# Mutating a minibinder against a bacterial PilZ domain-containing protein

The target is a bacterial PilZ domain-containing protein: MFEAKRRFQRIRTDAEAKISAPIMGGVPDKARVGELGLGGCLFHTEERIGVGRMFMLYLNLAGREVSAVVKILYDYVNEDGMVCSGAEFLDVEDEDLAVLTGFIDKHVSGTPATLN

The starting binder is: NYSEKTLKLMIHLLHMVFKTAHDRGIKLSELSKDELVDYIKEVSKMDPKIPREILNAVIEMVREKMRETGLNAEEVAFSPRLELIEMKNEVRRQ

In silico complex, binder last:
Amino acid sequence: MFEAKRRFQRIRTDAEAKISAPIMGGVPDKARVGELGLGGCLFHTEERIGVGRMFMLYLNLAGREVSAVVKILYDYVNEDGMVCSGAEFLDVEDEDLAVLTGFIDKHVSGTPATLN
Amino acid sequence: NYSEKTLKLMIHLLHMVFKTAHDRGIKLSELSKDELVDYIKEVSKMDPKIPREILNAVIEMVREKMRETGLNAEEVAFSPRLELIEMKNEVRRQ
Repeated sequence: MFEAKRRFQRIRTDAEAKISAPIMGGVPDKARVGELGLGGCLFHTEERIGVGRMFMLYLNLAGREVSAVVKILYDYVNEDGMVCSGAEFLDVEDEDLAVLTGFIDKHVSGTPATLN
Repeated sequence: NYSEKTLKLMIHLLHMVFKTAHDRGIKLSELSKDELVDYIKEVSKMDPKIPREILNAVIEMVREKMRETGLNAEEVAFSPRLELIEMKNEVRRQ
């Protein structure tokens, strides 16, 4: 049985995010985050961003904004034609890391079907 | 030569710079080179755990990149992240 570190499970979510990527003109400034962990996320956009790119991502987690520096590790096009990007968090400030940790812990601790 | 820890602290300072600009509505693209340097110095004071050598390294990186490319301040700051990674790799090769 493969066991990853328990605290780094990815949760499913549907969070809005904003991209601040000034050198990538013509790309959408919005994304949808579908999977979220402490070390990164999976999100989709209408246009490809590019593996290796680094930028600011502002995630809205239940009305609280978390800011992260991210780097794209891989991307692919899903069945709906959207570009899905897997990103790692390169930096998250301590205050925002606590928000992120709490958000993930709530989903892991047994409220997967709770709707707000 | 930059250690892995040094590179992480440089990324952290840049994060603070962009987040603070975002929160305050500052348009970094409208700053001159000297104004951007002064701004980075101001932001670095918000976290006293950031060593002066990290601040100096970020400032030198930003100055060099702006001279080299002619890009505006906002574009340069995120472009250097790729160069920071390359600088780390070059140091290991040397």

Every structure and every effect on binding below comes from a computer prediction of the interface, not from measurement.

## Design 1: H22V and E74G

Binder H22, on helix 1, rests against target Y58, and E74, on helix 4, touches target P22. With both shortened, the design is predicted to bind far more weakly than the start. No reliable pose emerges, perhaps because both helices give up contact at once.

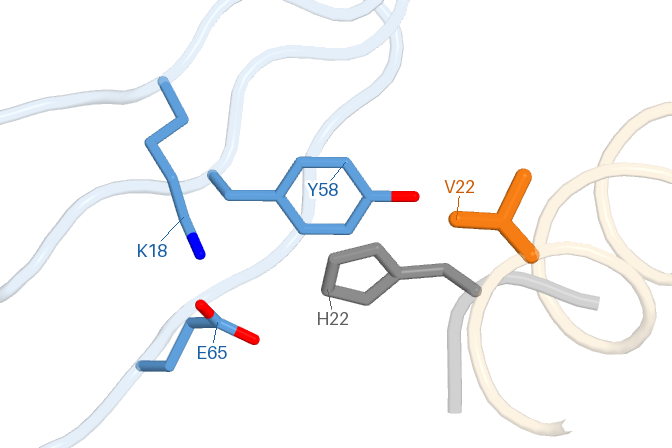
H22V overlaid on the earlier pose near target K18, Y58 and E65, with the old side chain gray, the new one orange and target residues blue. In every panel, a dashed line is a polar contact in that particular model; the discussion ignores those that don't recur across predictions.

## Design 2: H15V and F18H

On helix 1, H15 hydrogen-bonds to target S67 and D91 while lying against M56, A68, V69 and V92. F18 also touches target M56. Computed binding drops sharply, and the binder has no dependable placement. Valine cannot make side-chain hydrogen bonds and histidine is more polar than phenylalanine, so either could be responsible.

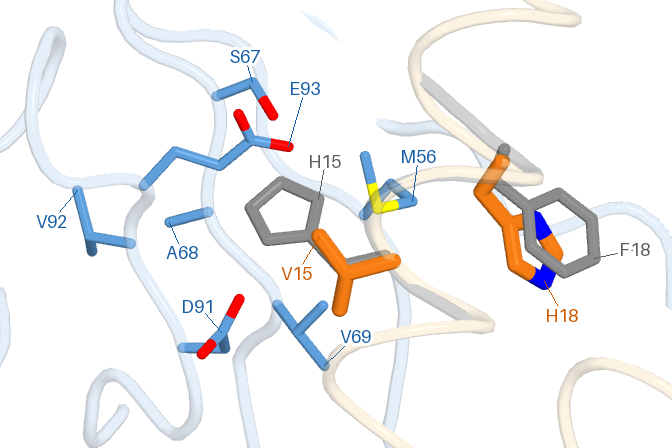
H15V and F18H overlaid on the earlier pose, with target M56, S67, V69 and D91.

## Design 3: E74D and F78W

These helix 4 mutations replace E74, next to target P22, and F78, which leans on target M56. The prediction is about level with the start, which remains the running best. D74 makes no lasting contact, but W78 reaches target F55 as well as M56, and binder L82 picks up target M54. The gains may offset the loss.

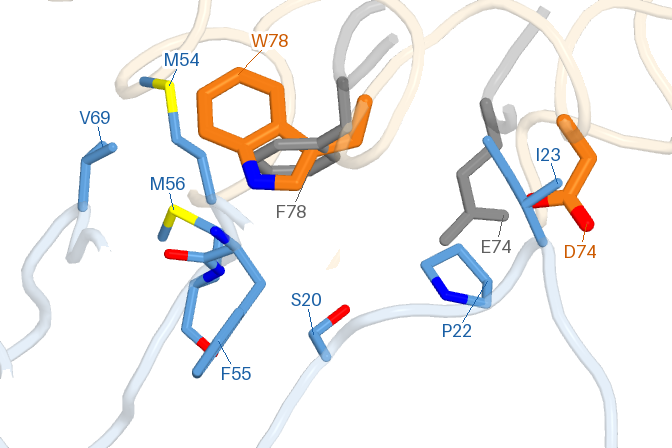
F78W and E74D near target P22, M54, F55 and M56.

## Design 4: I11N and I85Y

I11, on helix 1, sits against target V69 and L90, while I85, on helix 4, has no consistent partner. This pair badly underperforms in silico and yields no trustworthy pose. A polar amide probably suits that greasy patch poorly, although the bulky tyrosine could also interfere.

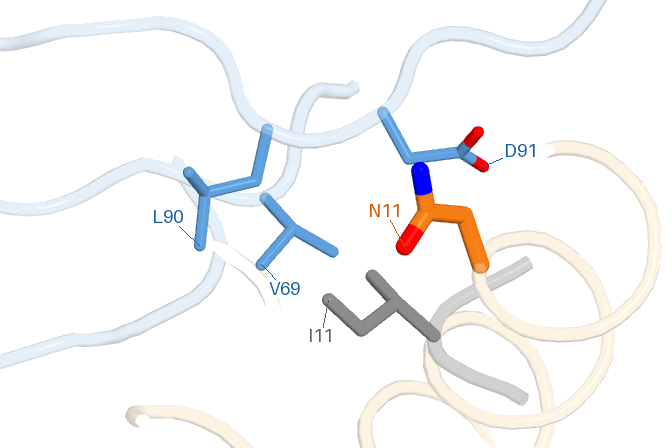
I11N beside target V69, L90 and D91.

## Design 5: F18I and F78Y

Both original phenylalanines touch target M56. The design comes out far behind in the prediction. Yet I18 and Y78 each keep that contact, and binder K19 gains one with target E93, so the contacts do not explain the drop.

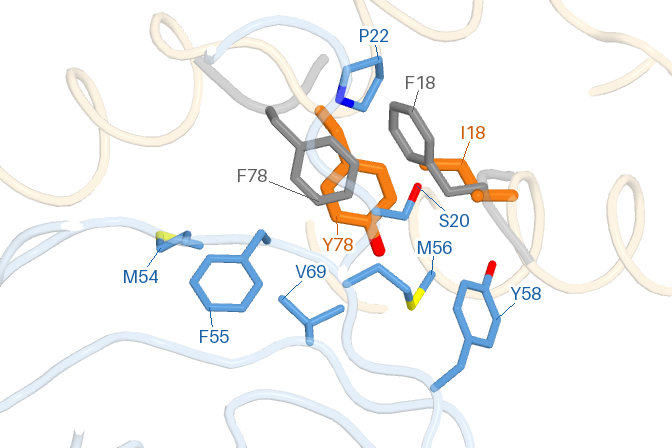
F78Y and F18I around target M54, F55, M56 and Y58.

## Design 6: F78K and R81N

F78 contacts target M56, and R81, also on helix 4, only grazes target M54. Computed binding is essentially unchanged, so the start is kept. K78 lies against target I23, and N81 brushes S20, P22 and the M54–M56 stretch. Lysine's long hydrocarbon stem may supply some of the nonpolar contact that the ring provided.

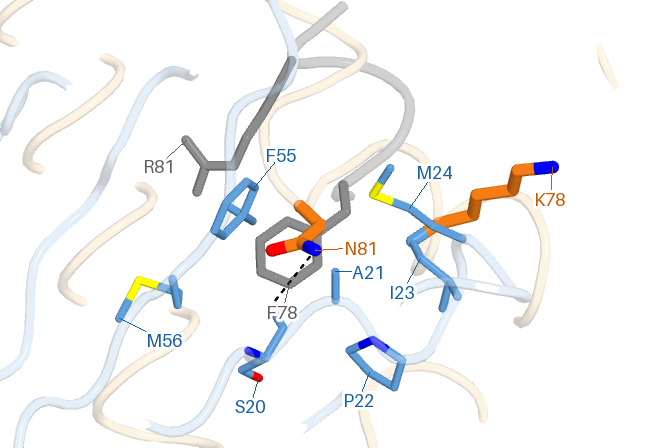
F78K and R81N near target P22, I23 and M56, with the old binder overlaid on the new pose.

## Design 7: H15Y and K19R

H15 hydrogen-bonds to target S67 and D91, and K19, a helical turn away, touches the same serine. The variant is predicted to bind much more weakly, and its pose is uncertain. Both replacements are larger and might crowd the target's strands.

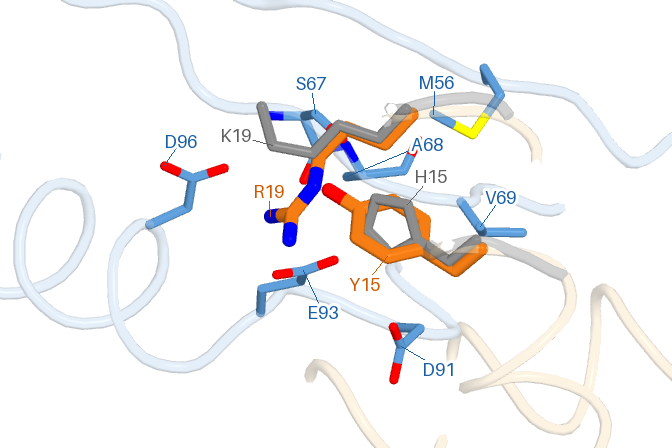
H15Y and K19R overlaid on the earlier pose, near target S67, V69 and D91.

## Design 8: F78Y and I85V

F78 rests on target M56, whereas I85 makes no stable contact. Computed binding goes down. The binder shifts, bringing Y78 to target I23 and V85 to target M54. Leaving M56 may cost something, but K78 does so in design 6 without an overall penalty, so the cause is unclear.

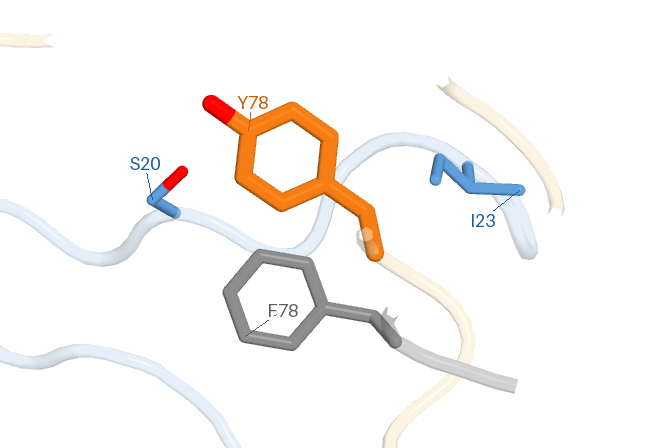
F78Y near target S20 and I23, with the old binder overlaid on the new pose.

## Design 9: H22F and R81W

H22 touches target Y58, and R81 just skims target M54. This design is predicted to bind far more tightly and becomes the running best, carrying both mutations forward.

F22 spans target K18, S20 and Y58, while W81 settles onto target M56 and V69. Phenylalanine plausibly suits the tyrosine ring and lysine stem, and tryptophan covers a hydrophobic patch, but their contributions cannot be separated. The pose also moves. Binder K8 forms a salt bridge with target D94, H12 trades its hydrogen bond to target D91 for one to E93, and H15 leaves target M56 and gains E93.

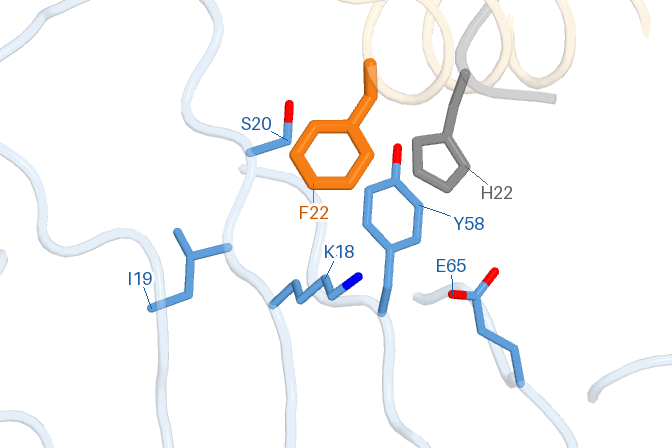
H22F among target K18, S20, Y58 and E65.

## Design 10: K8E and E74M

In the running best, K8 on helix 1 pairs with target D94, and E74 touches target P22. The design falls far behind in the prediction. M74 reaches both target P22 and I23, but E8 puts a negative charge beside D94. Turning a salt bridge into a repulsion is the likelier cause, though binder I85 also loses target L90.

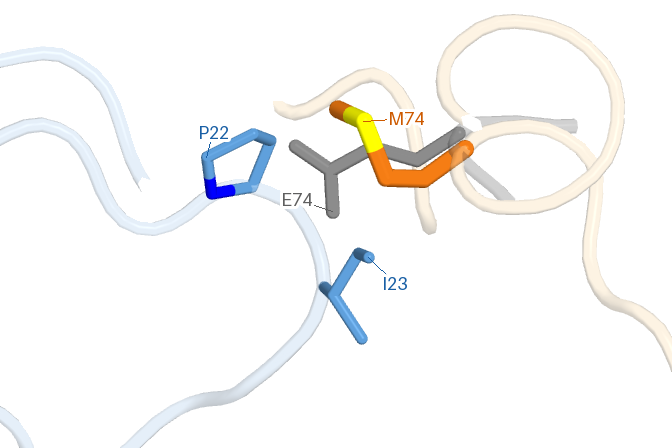
E74M beside target P22 and I23.

## Design 11: H15N and E74G

H15 lies against target E93, and E74 against target P22. Predicted binding is weaker than for the running best. N15 hydrogen-bonds to target E93 and touches M56, while G74 only brushes target I23. Since asparagine stays engaged, the cost may come from glycine, which has no side chain and tends to destabilize helices.

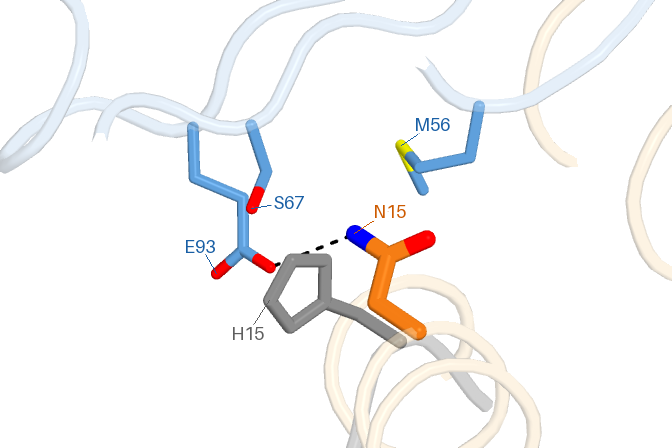
H15N with target M56, S67 and E93.

## Design 12: F22L and P51T

F22 covers target K18, S20 and Y58, while binder P51 sits in a loop with no regular target contact. Computed binding goes down steeply. L22 retains only Y58, T51 finds no partner, and binder I85 loses target L90. Leucine seems to cover less of this site than a flat ring does, although the loop mutation could matter indirectly.

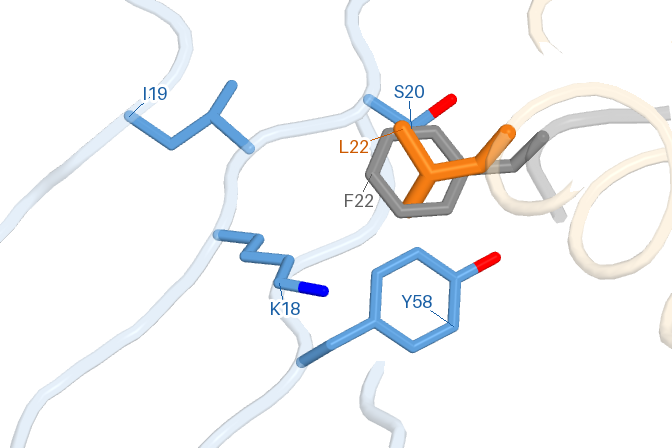
F22L near target K18, S20 and Y58.

## Design 13: F22L and E74G

The same leucine replaces the ring on target K18, S20 and Y58, now alongside removal of the E74 side chain from target P22. The design underperforms in silico by a wide margin. L22 keeps S20 and Y58 but misses K18, and G74 hardly reaches P22. A new hydrogen bond from binder H15 to target S67 does not compensate. Both F22L designs lose K18, suggesting that phenylalanine's reach matters.

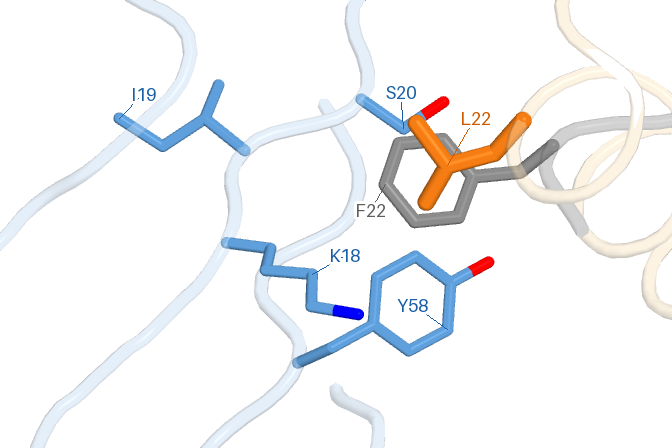
F22L with target K18, I19, S20 and Y58.

## Design 14: H12K and F18Y

On helix 1, H12 hydrogen-bonds to target E93, and F18 nestles against target P22 and M56. The pair is predicted to bind much more weakly. Despite its complementary charge, K12 scarcely meets E93. Y18 keeps P22 but loses M56, and binder F78 loses target M54. The missing hydrogen bond or a hydroxyl on a nonpolar surface could explain the result.

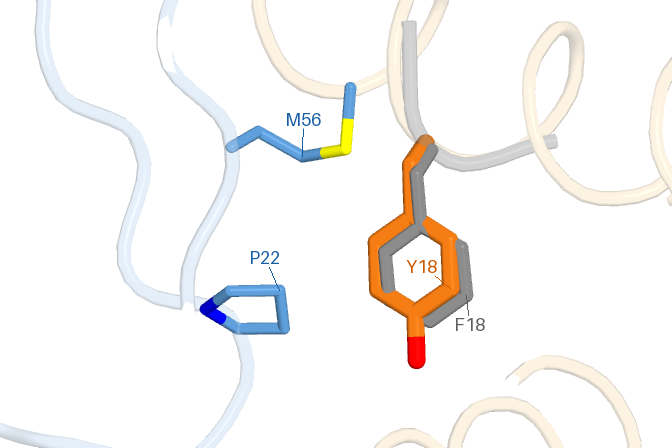
F18Y beside target P22 and M56.

## Design 15: F18M and F78E

F18 contacts target P22 and M56, and F78 contacts target P22, I23 and M54. Computed binding falls a long way. M18 merely grazes target Y58, E78 keeps P22 and I23 without M54, and binder K8 loses its salt bridge to target D94. Removing both rings probably leaves the hydrophobic patch poorly covered.

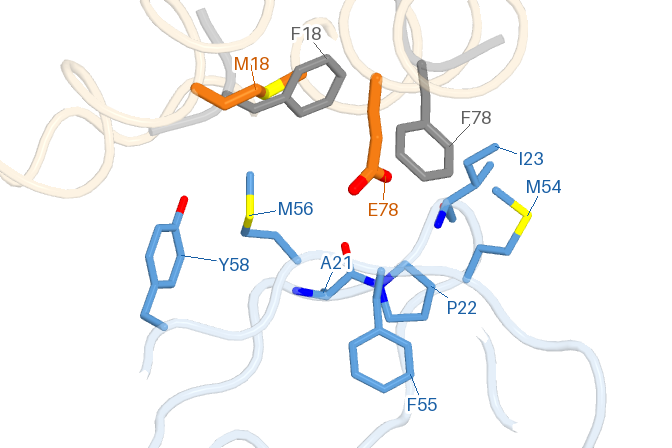
F78E and F18M near target P22, I23, M54, M56 and Y58.

## Design 16: F18L and F22W

F18 sits on target P22 and M56, and F22 on target K18, S20 and Y58. This variant comes out far behind in the prediction. L18 makes only faint contact with P22, W22 loses S20, and helix 4 gives up contacts with target M54 and D91. Shape appears to matter here, since both replacements are hydrophobic yet each covers less of the target.

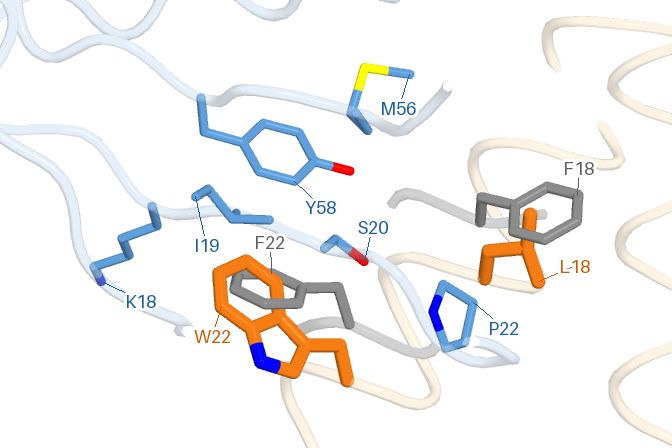
F22W and F18L near target K18, S20, P22, M56 and Y58.

## Design 17: K45G and W81R

K45, on helix 2, has no persistent target contact, while W81 lies on target M56 and V69. Predicted binding is much weaker. The pose shifts, R81 finds no steady partner, and the binder loses its K8 salt bridge and the contact between E75 and target I23. Arginine likely suits the nonpolar patch poorly, so F22 may need help from position 81. Glycine could also be unsettling helix 2.

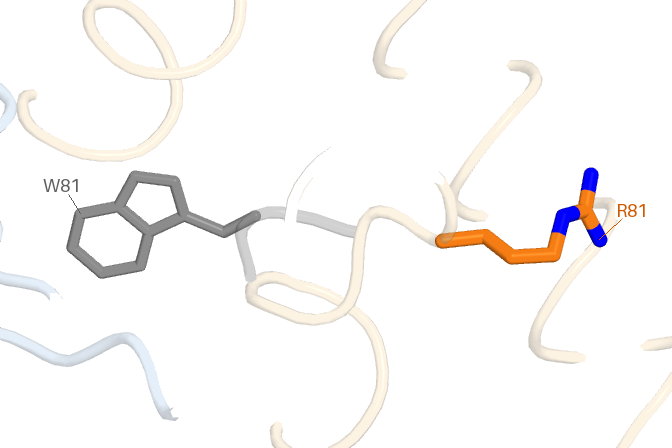
W81R, with the old binder overlaid on the new pose and no target residue close enough to draw.

## Design 18: K5E and W81L

K5, on helix 1, has no stable partner on the target, and W81 covers target M56 and V69. The design outperforms the running best in silico and replaces it. E5 makes no steady contact and L81 only brushes M56 and V69, but binder H15 gains a hydrogen bond to target D91 and F78 reaches target F55, while I85 loses target L90. The smaller leucine may let its neighbors settle better, though K5E cannot be ruled out as the cause.

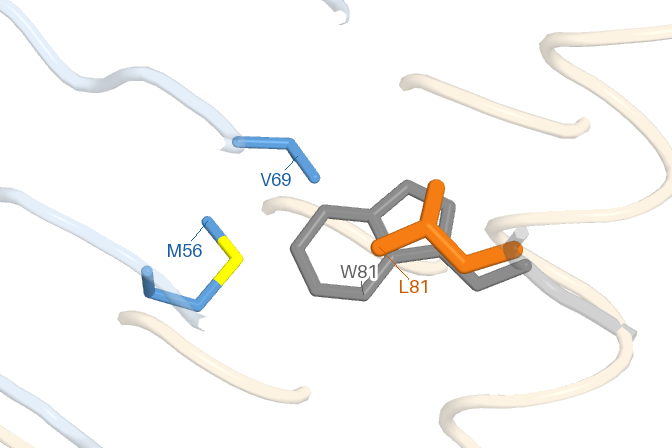
W81L beside target M56 and V69.

## The overall best: K5E, H22F and R81L

Design 18 is the best overall, with a confidently modelled interface and far tighter predicted binding than the start.

Its sequence is: NYSEETLKLMIHLLHMVFKTAFDRGIKLSELSKDELVDYIKEVSKMDPKIPREILNAVIEMVREKMRETGLNAEEVAFSPLLELIEMKNEVRRQ

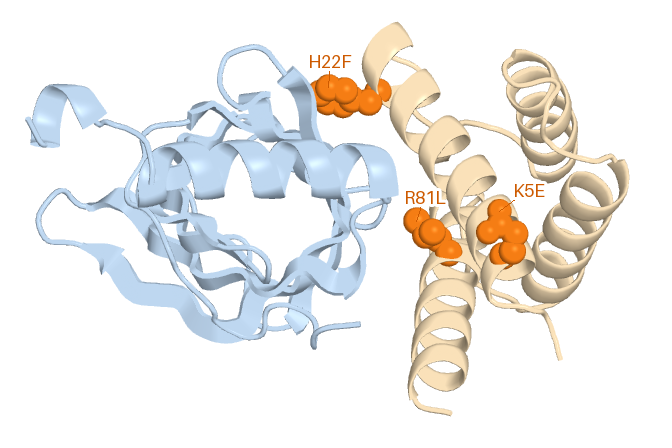
The final complex, with the target pale blue, the binder pale orange and side chains that differ from the start as orange spheres.

## What this target wants from a binder

The predictions favor nonpolar coverage of the target's strands and neighboring loop. Binder F22 spans target K18, S20 and Y58, F18 sits on target M56, and F78 covers target P22, M54, F55, M56 and V69. Phenylalanine is preferred at 18 and 22, while 78 tolerates tryptophan or lysine in the starting background. Position 81 does best with a hydrophobic residue, and leucine is enough. Binder L82 and I85 extend the coverage to target M54 and V69, and E74 and E75 rest against target P22 and I23.

Around that patch, the predictions favor partners for the target's acidic residues. Binder K8, K19 and K88 form salt bridges with target D94, E65 and D91, respectively, while H12 hydrogen-bonds to target E93 and H15 to target D91.

They disfavor a negative charge at binder position 8, asparagine at 11, replacing H12, H15, F18 or F22, glycine at 74, tyrosine or glutamate at 78, and arginine at 81. Every mutation is tested with a partner, so these preferences remain inferences, strongest where the same position gives a similar computed outcome in several designs.